User: The target is a bacterial nucleotidyltransferase domain-containing protein: MLTGSDQKLILELKRRVQKAAGDRLQSLVAYGSRAWGGAGPDSDLDVAAIIQGLTPELETALQEAAYQVMWDHDFSPLISLKVFDAKNFAAFQEQGFSFYRKVAREGISL

The starting nanobody, numbered sequentially along its chain, is: QVQLVESGGGLVQVGGSLRLSCVVSGSDFSTVAVGWYRQAPGKRREMVADINSDGNAKYAGSVKGRFTISRDNAKKTSYLQMNNVKPEDTGVYYCRLNASGTYWGQGTQVTVSS

The predicted pose of the binder on its target:
Amino acid sequence: MLTGSDQKLILELKRRVQKAAGDRLQSLVAYGSRAWGGAGPDSDLDVAAIIQGLTPELETALQEAAYQVMWDHDFSPLISLKVFDAKNFAAFQEQGFSFYRKVAREGISL
Amino acid sequence: QVQLVESGGGLVQVGGSLRLSCVVSGSDFSTVAVGWYRQAPGKRREMVADINSDGNAKYAGSVKGRFTISRDNAKKTSYLQMNNVKPEDTGVYYCRLNASGTYWGQGTQVTVSS
């Protein structure tokens, strides 16, 4: 379950990701133990960013955004950001790969 | 593809020094941040130090003034210099890389003895 302190960090993450990706940000989704329960205080915050027209430069900018949020919050919690090209994500979801289906169906939209 | 290998752990006496190394392959090391973490028996993994791509560092309060994190981009290596070690510094030390995902090494054991 996302806590109140998680919400503050998530708002900052969303702000920085939105600034970096602009209109190319299709979705930003929390998954894993903090999203679905069972998280301890040192569990990572797992986040997927689905990006239209992903480039290496944009991926680097998004990873830097997540890092800066961690820096500002003294690395508690850690953020594990995975960045996906939207077309590739949709293709893997259509092929039935469980990770992509679970994130798409059960992830918490940020 | 991305691999992190810690080394330099071992037995060290209280008040002594030890230098850990983390060698990174499979990434553009100069553009990513590297962190050092430790896990003591029965405790959760905790941040020890982090160094960003610009070379700026942050430290946990318990190690500030005793430990120094550094990086050598030419060797794709981060170092953790541990000085004036204490029994509470005992644990497995891991390096962590923030790149196109989060990557962890296998860890290196540090044991502080009196």
């Amino acid at each position: 379950m996302l806590t109140g302190s998680d919400q503050k960090l998530i708002l900052e993450l969303k702000r920085r990701v939105q600034k970096a990706a602009g209109d190319r940000l299709q979705s930003l989704v929390a998954y894993g133990s903090r999203a679905w329960g069972g998280a301890g205080p040192d569990s990572d915050l797992d986040v997927a960013a689905i990006i239209q027209g992903l480039t290496p430069e944009l991926e680097t900018a998004l990873q830097e955004a997540a890092y800066q949020v961690m820096w500002d919050h003294d690395f508690s919690p850690l953020i594990s950001l995975k960045v996906f090209d939207a077309k590739n994500f949709a293709a893997f979801q259509e092929q039935g790969f469980s990770f992509y289906r679970k994130v798409a169906r059960e992830g918490i939209s940020l | 593809q991305v691999q992190l290998v810690e080394s330099g752990g071992g037995l060290v006496q209280v008040g002594g020094s030890l230098r850990l190394s983390c060698v990174v392959s499979g990434s553009d090391f100069s553009t990513v941040a590297v962190g050092w973490y430790r896990q003591a028996p029965g405790k959760r993994r905790e941040m020890v130090a982090d160094i960003n791509s610009d070379g700026n560092a942050k430290y946990a309060g318990s190690v500030k003034g005793r430990f120094t994190i550094s990086r050598d981009n030419a060797k794709k290596t981060s170092y953790l210099q541990m000085n004036n070690v204490k029994p509470e510094d005992t644990g497995v030390y891991y390096c962590r890389l923030n790149a196109s995902g989060t990557y962890w090494g296998q860890g290196t054991q540090v044991t502080v003895s009196s």

All structures and binding effects discussed here are computed, and none is measured.

For the first step, what does N56->A + N98->L do to the nanobody?

Expert: The pair is predicted to be neutral, so the start remains the working design. In CDR2, A56 rests against target W71, which N56 only grazed. In CDR3, L98 lies against Q63 and Y67 of the target helix, where N98 made only glancing contact. Binder R96 loses target L78, however, which may offset the added packing.

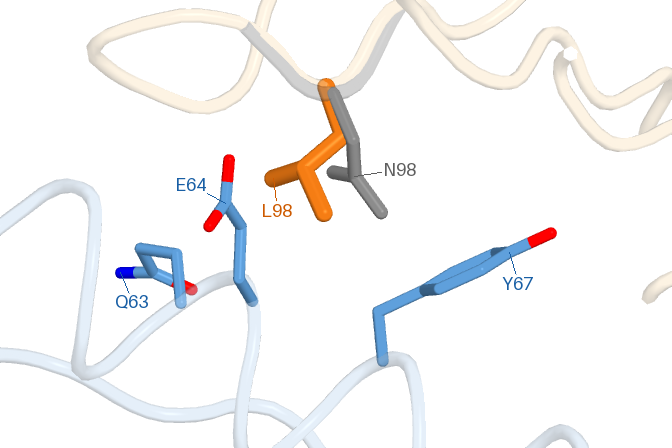
N98->L near target Q63, E64 and Y67, with the old binder overlaid on the new pose; old side chains are gray, new ones orange and target residues blue. Throughout, dashed lines are the polar contacts of just the one model drawn; the discussion ignores those that don't recur across predictions.

User: What about A57->M + K58->Y in CDR2?

Expert: Predicted binding is weaker, and the pair is dropped. No reliable pose emerges, so only the old contacts offer clues. A57 hardly met the target, but K58 lay against target W71, hydrogen-bonded to its backbone and formed a salt bridge with target D74. Tyrosine cannot supply that positive charge, a plausible cost, though M57 may contribute.

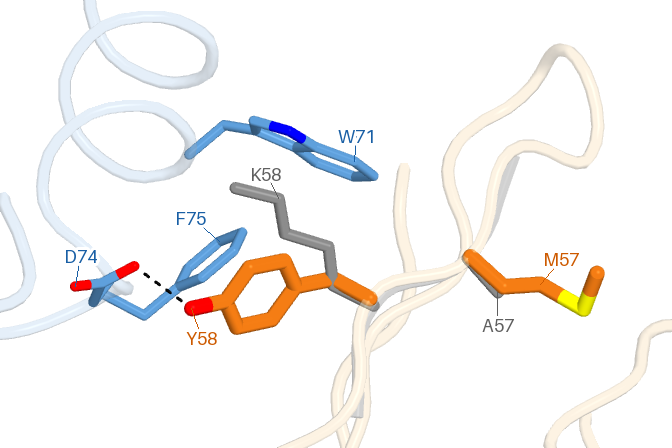
A57->M + K58->Y near target W71, D74 and F75.

User: And N56->D + A57->T?

Expert: Computed binding goes up, and this becomes the working design. D56 now leans on target W71, while T57 skims it just as alanine did, and binder R96 loses target L78. A56 made the same W71 contact in a neutral step, so the contacts do not explain the gain.

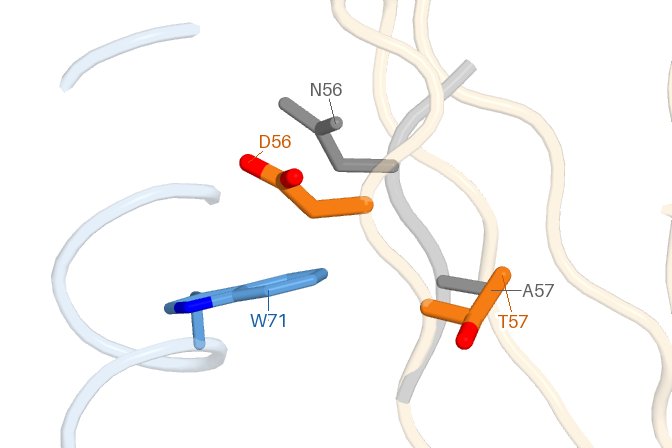
N56->D + A57->T beside target W71.

User: How does N52->I + K58->R fare?

Expert: It is expected to be a much weaker binder and is set aside, with no dependable pose to inspect. In CDR2, N52 sat against target Y67 and W71, where a branched isoleucine may fit poorly. Arginine keeps the charge of K58, but its broad tip might not reproduce lysine's bonds to target D74 and the W71 backbone. Either mutation could be responsible.

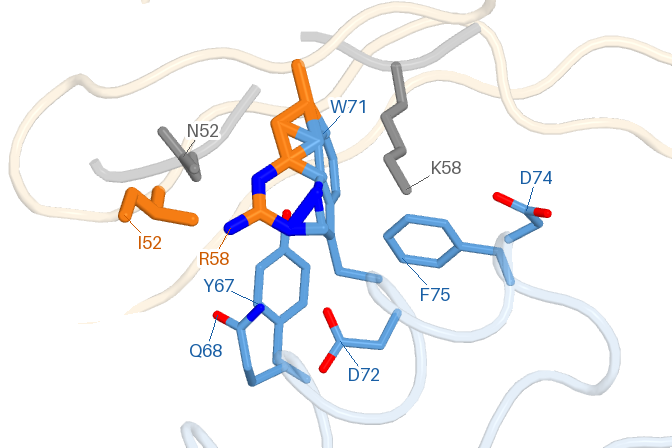
N52->I + K58->R near target Y67, W71, D74 and F75.

User: What happens with R96->P + S100->Y in CDR3?

Expert: Computed binding is essentially unchanged, and the working design stays. R96 only brushed target M70 and F75, and proline makes no lasting contact. Y100 remains as loosely engaged with target T60 and Q63 as serine was. Nearby, binder D50 gains target W71 while binder N52 loses target Y67. Neither mutated position gripped much before or after, which may be why so little changes.

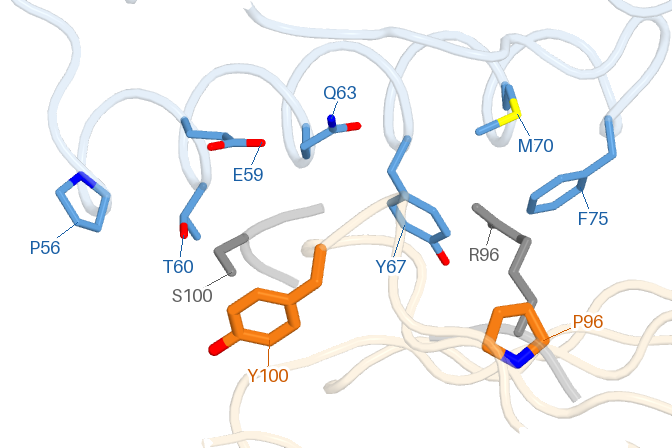
R96->P + S100->Y, with target E59, T60, Q63, M70 and F75.

User: What about A33->F + D50->L?

Expert: Predicted binding is far weaker, and the pair is not kept. The model settles on no convincing pose. A33 in CDR1 and D50 in CDR2 both lay against target Y67, and D50 also hydrogen-bonded to it and rested on target F75. Phenylalanine may crowd a spot that alanine fitted, and leucine's side chain cannot make the hydrogen bond, so either could account for the loss.

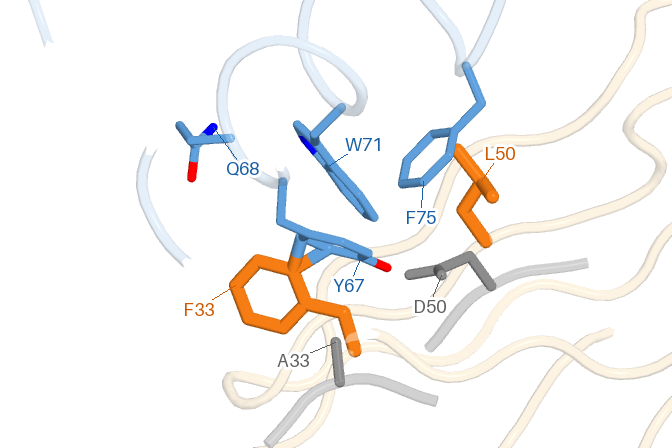
A33->F + D50->L near target Y67, W71 and F75.

User: And S100->N alone?

Expert: This mutation is predicted to be beneficial and is carried forward. Where serine scarcely reached the target, N100 hydrogen-bonds to E59 and Q63 on the target helix and to the backbone of V83 on its strand, also nestling against E59 and V83. An amide both donates and accepts hydrogen bonds, which probably suits this polar junction.

Binder G101 also pairs backbone to backbone with target L81. Binder R44 and R96 gain target P41 and L78, respectively, while binder N52 and N98 lose their packing on target W71 and Y67.

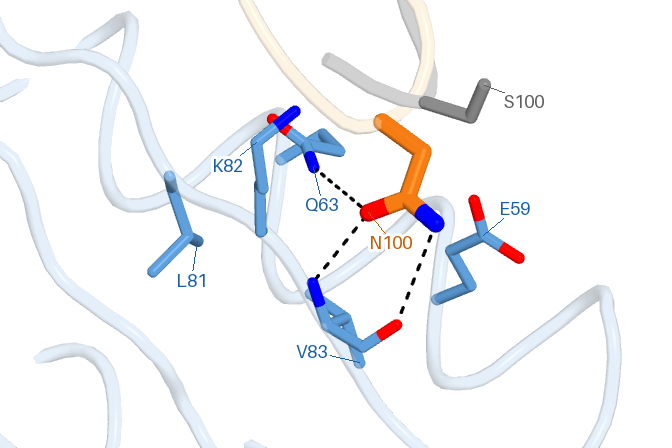
S100->N near target E59, Q63, L81, K82 and V83, with the old binder overlaid on the new pose.

User: What does T31->K do in CDR1?

Expert: Predicted binding stays about level, so T31 remains. Neither threonine nor lysine holds a contact with the target, and the added charge apparently finds no partner.

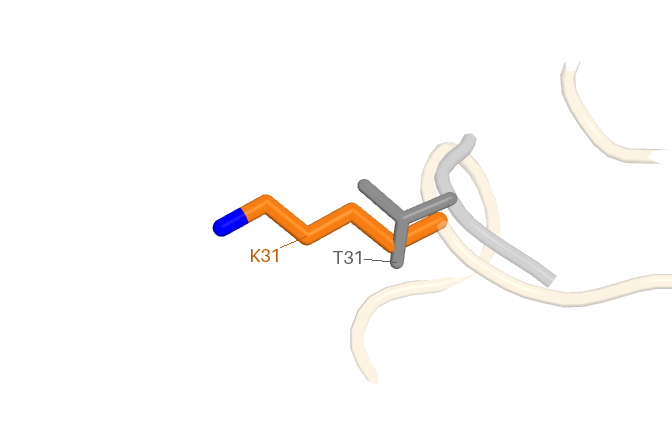
T31->K, with no target residue close enough to be drawn.

User: What about N98->Q + T102->L in CDR3?

Expert: Predicted binding is stronger, and both join the working design. The longer Q98 hydrogen-bonds to target Q63 and lies against target M70, both of which asparagine only grazed. T102 had a hydrogen bond to target S80. L102 bonds to that residue through its backbone and packs along target L78, I79 and S80, a largely nonpolar stretch that should suit leucine.

Binder N100 also gains target K82, while binder R96 gives up target M70 and a bond to the I79 backbone. The credit cannot be split between the mutations.

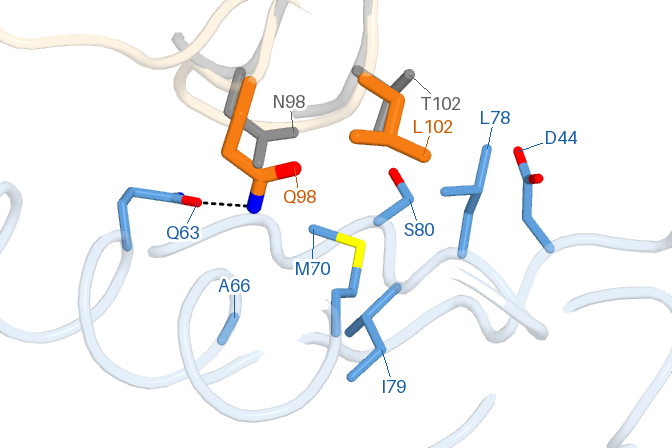
N98->Q + T102->L among target Q63, M70, L78, I79 and S80.

User: And Q98->T + Y103->E?

Expert: Computed binding goes down sharply, and the pair is discarded. The shorter T98 rests on target Y67 in place of glutamine's contacts with target Q63 and M70. Y103, also in CDR3, skimmed target K82, but glutamate forms no stable contact despite the opposite charge. The pose shifts, and although binder D56 picks up target W71, binder A99 and N100 lose their bonds to target Q63 and binder R44 leaves target P41. Losing the network around Q63 is a likely cause.

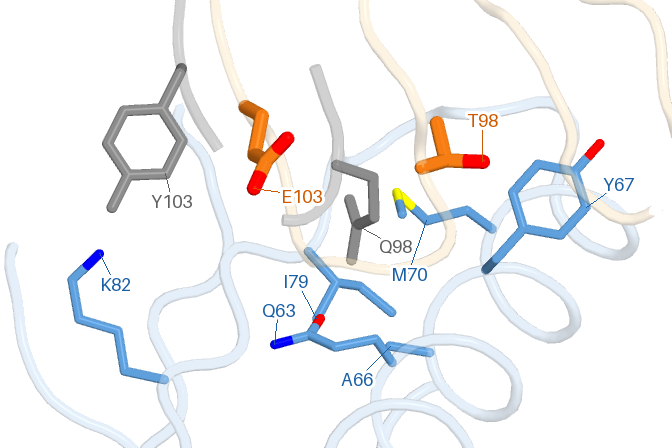
Q98->T + Y103->E near target Q63, Y67, M70 and K82.

User: How does N100->R fare?

Expert: It is predicted to be strongly deleterious, so N100 stays. Asparagine bonded to target Q63 and the V83 backbone and lay against E59 and K82, whereas arginine merely rests on target T60. Binder A99 and G101 also lose their backbone bonds to target Q63 and L81, though binder N52 and D56 gain target W71. Bulky tyrosine was tolerated in place of serine, so the loss of asparagine's bonding network seems a better explanation than size alone.

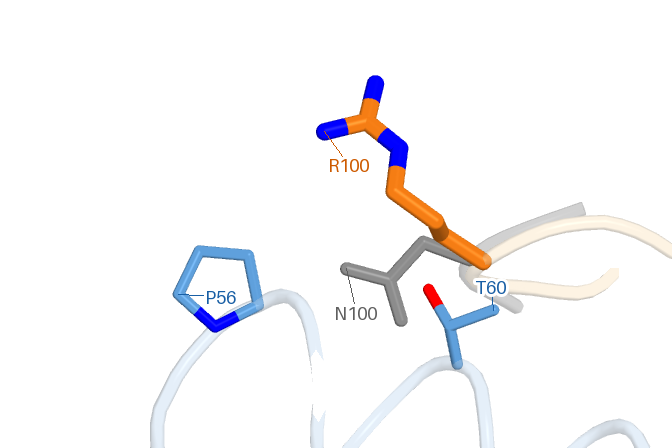
N100->R near target P56 and T60, with the old binder overlaid on the new pose.

User: What happens with T31->L + N52->S?

Expert: The variant is expected to be a stronger binder and becomes the working design. L31 just reaches target T60, where threonine had no regular contact. S52 keeps asparagine's packing on target Y67 and adds a hydrogen bond to it through the binder backbone. A smaller side chain may let CDR2 settle closer, although the step does not isolate that effect.

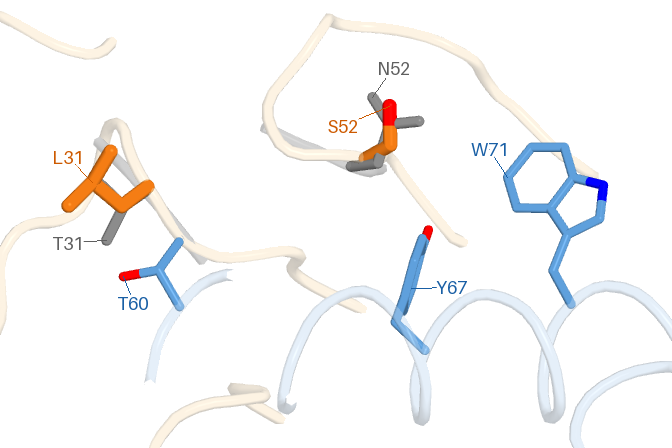
T31->L + N52->S with target T60, Y67 and W71.

User: And V32->S + D54->Y?

Expert: Computed binding goes up, and both are kept. Position 32 in CDR1 stays off the target before and after. In CDR2, D54 had no lasting contact, but Y54 hydrogen-bonds to target E64, plausibly because it replaces a short acid with a longer, neutral donor. Binder D56 also regains target W71, and binder Q98 gains a bond to the target Q63 backbone and packing on Y67. S32 could be helping indirectly.

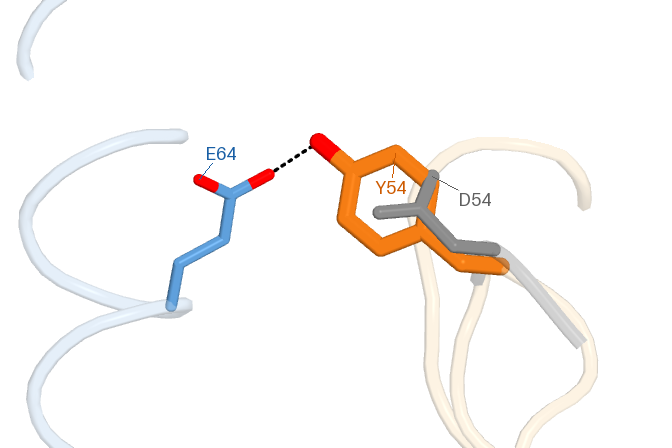
D54->Y beside target E64.

User: What about Y54->D + A99->R?

Expert: Predicted binding is weaker, so the working design is unchanged. Returning to D54 removes the bond to target E64. In CDR3, R99 bonds to target T60, but alanine's backbone bond to target Q63 is gone. Binder N100 loses target K82, while binder Q98 adds contacts with target Q63 and M70. The result fits a useful role for Y54, though R99 may share the blame.

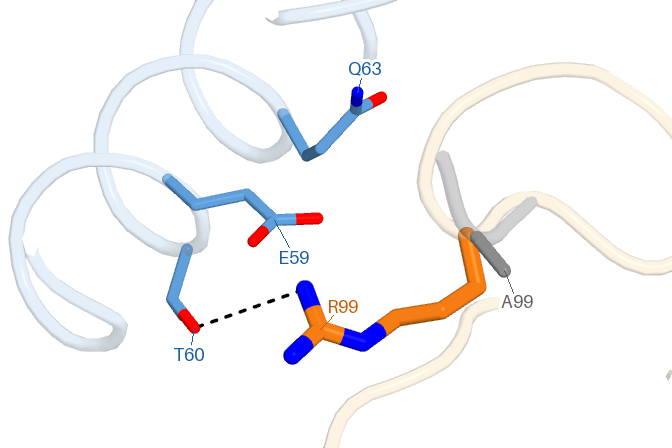
A99->R near target E59, T60 and Q63.

User: How does D56->V + L102->M fare?

Expert: The pair is predicted to be deleterious and is not kept. V56 sits against target W71 as aspartate did. M102 keeps target L78 and S80 and reaches M70, but loses leucine's packing on I79 and its backbone bond to S80. Binder N100 gains packing on target V83. A looser hold on the target strand is the most visible candidate for the decline.

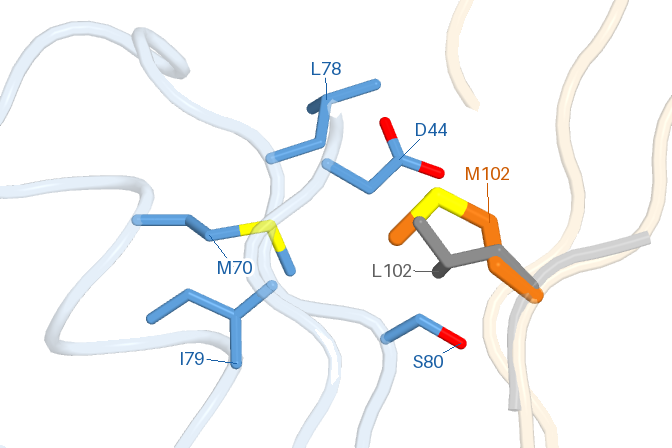
L102->M among target M70, L78, I79 and S80.

User: And A33->I + R96->F?

Expert: Computed binding goes down steeply, and the pair is dropped. In CDR1, I33 keeps alanine's contact with target Y67 and adds E64, while F96 loses arginine's contact with target L78. Binder Q98 gains a bond to target Q63, but binder S52 loses its backbone bond to target Y67, and framework R44 leaves target P41 and D42. Proline at 96 was tolerated in an earlier design, so added bulk at either position may matter more than the missing arginine.

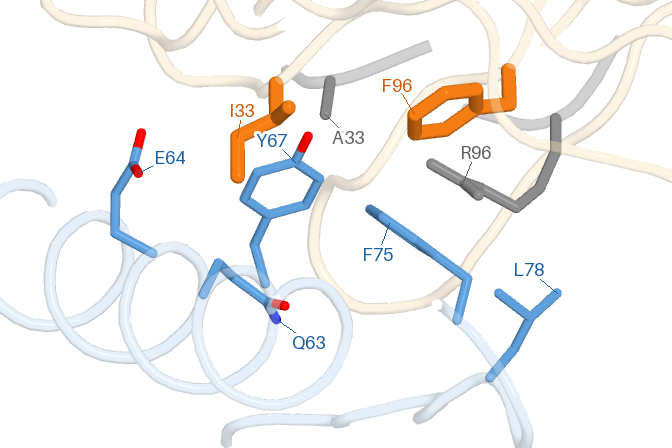
A33->I + R96->F with target E64, Y67, F75 and L78.

User: What does D50->H + D56->Y do in CDR2?

Expert: Predicted binding is far weaker, so both aspartates stay. H50 retains the hydrogen bond to target Y67 and the contact with F75, but no longer packs against Y67. Y56 only skims target W71, where D56 rested. Binder S52 loses its bond to target Y67, and binder Q98 trades its bond to the target Q63 backbone for one to the side chain. Binder R96 gains a salt bridge to target D44, and binder N100 a bond to target E59. These apparently cannot make up for a poorer fit around the target's aromatic residues.

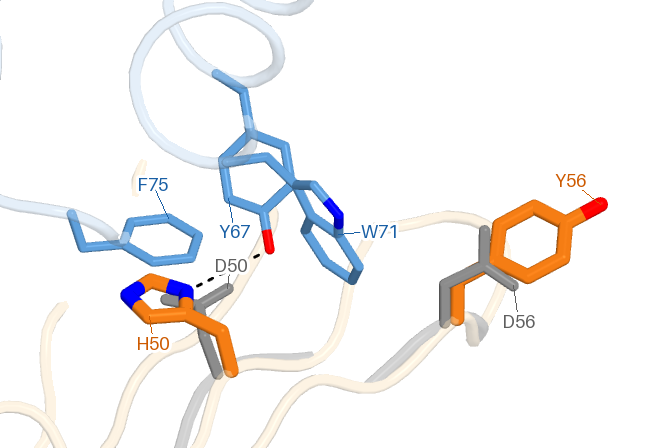
D50->H + D56->Y near target Y67, W71 and F75.

User: What about S52->T + G101->N?

Expert: This is expected to be a much weaker binder and is set aside. T52 lies against target Y67 and W71 but lacks serine's backbone bond to Y67. N101 hovers by the target strand without glycine's backbone pairing to L81. Binder A99 and the N100 side chain lose their bonds to target Q63, and binder D56 leaves target W71. New backbone bonds from binder N100 and R45 to target Q63 and D42 do not appear to compensate. Both positions may need a very small residue for the backbone to approach.

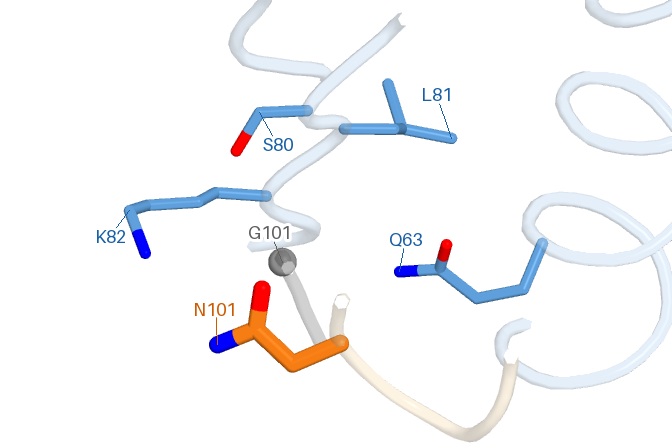
G101->N near target Q63, S80, L81 and K82.

User: And D50->F + G101->I?

Expert: The pair is predicted to be severely deleterious and is discarded. No trustworthy pose is found. Phenylalanine cannot make the side-chain hydrogen bond that D50 offered target Y67, and isoleucine may obstruct the backbone pairing of G101 with target L81. Both ideas fit the earlier changes at these positions, but neither is isolated.

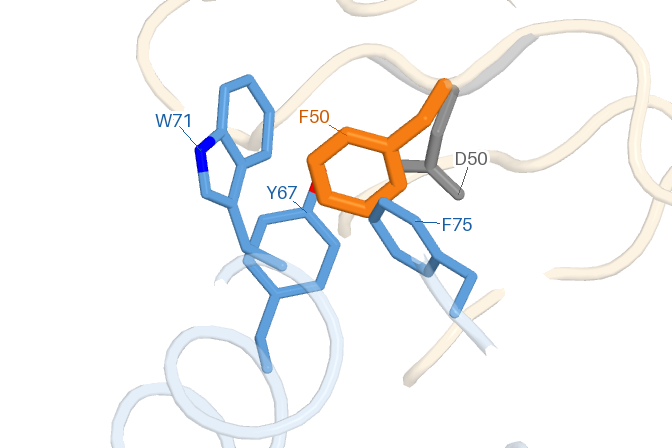
D50->F near target Y67, W71 and F75, with the variant overlaid on the earlier design's pose.

User: Which design comes out best, and what does this target want from a binder?

Expert: The best carries T31->L + V32->S + N52->S + D54->Y + N56->D + A57->T + N98->Q + S100->N + T102->L. It is predicted to bind far more strongly than the start, with a well-defined modelled interface: QVQLVESGGGLVQVGGSLRLSCVVSGSDFSLSAVGWYRQAPGKRREMVADISSYGDTKYAGSVKGRFTISRDNAKKTSYLQMNNVKPEDTGVYYCRLQANGLYWGQGTQVTVSS

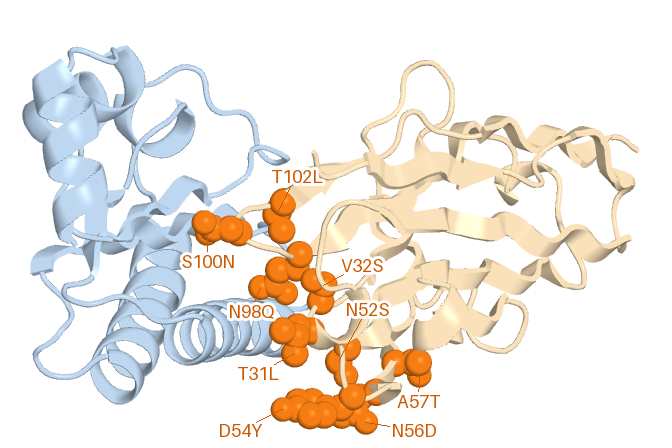
The whole final complex, with the target pale blue, the binder pale orange and side chains that differ from the start as orange spheres.

The predictions favor a binder that holds both the target's helix and its neighboring strand. In CDR3, they favor amides at Q98 and N100 around target Q63, with N100 also reaching the target V83 backbone. Binder A99 adds a backbone bond to Q63, G101 pairs with target L81, and nonpolar L102 covers target L78 to S80. The case for N100 is the clearest, because it is tested alone.

Around target Y67, the predictions favor small residues at binder A33 and S52 and a compact hydrogen-bond acceptor at D50. Binder Y54 supplies a donor to target E64, D56 rests on target W71, and K58 bridges W71 and the negative charge of target D74. The framework supports these loops, with Y37 and W104 on target L78, M47 on target F75 and R44 salt-bridged to target D42, though none is mutated here.

The predictions argue against arginine at binder position 100. More tentatively, since the evidence comes from paired mutations, they argue against extra bulk at 33, 50, 52 and 101 and against replacing K58. New contacts seldom seem to pay when they cost the bonds to target Q63, Y67 or the strand backbone.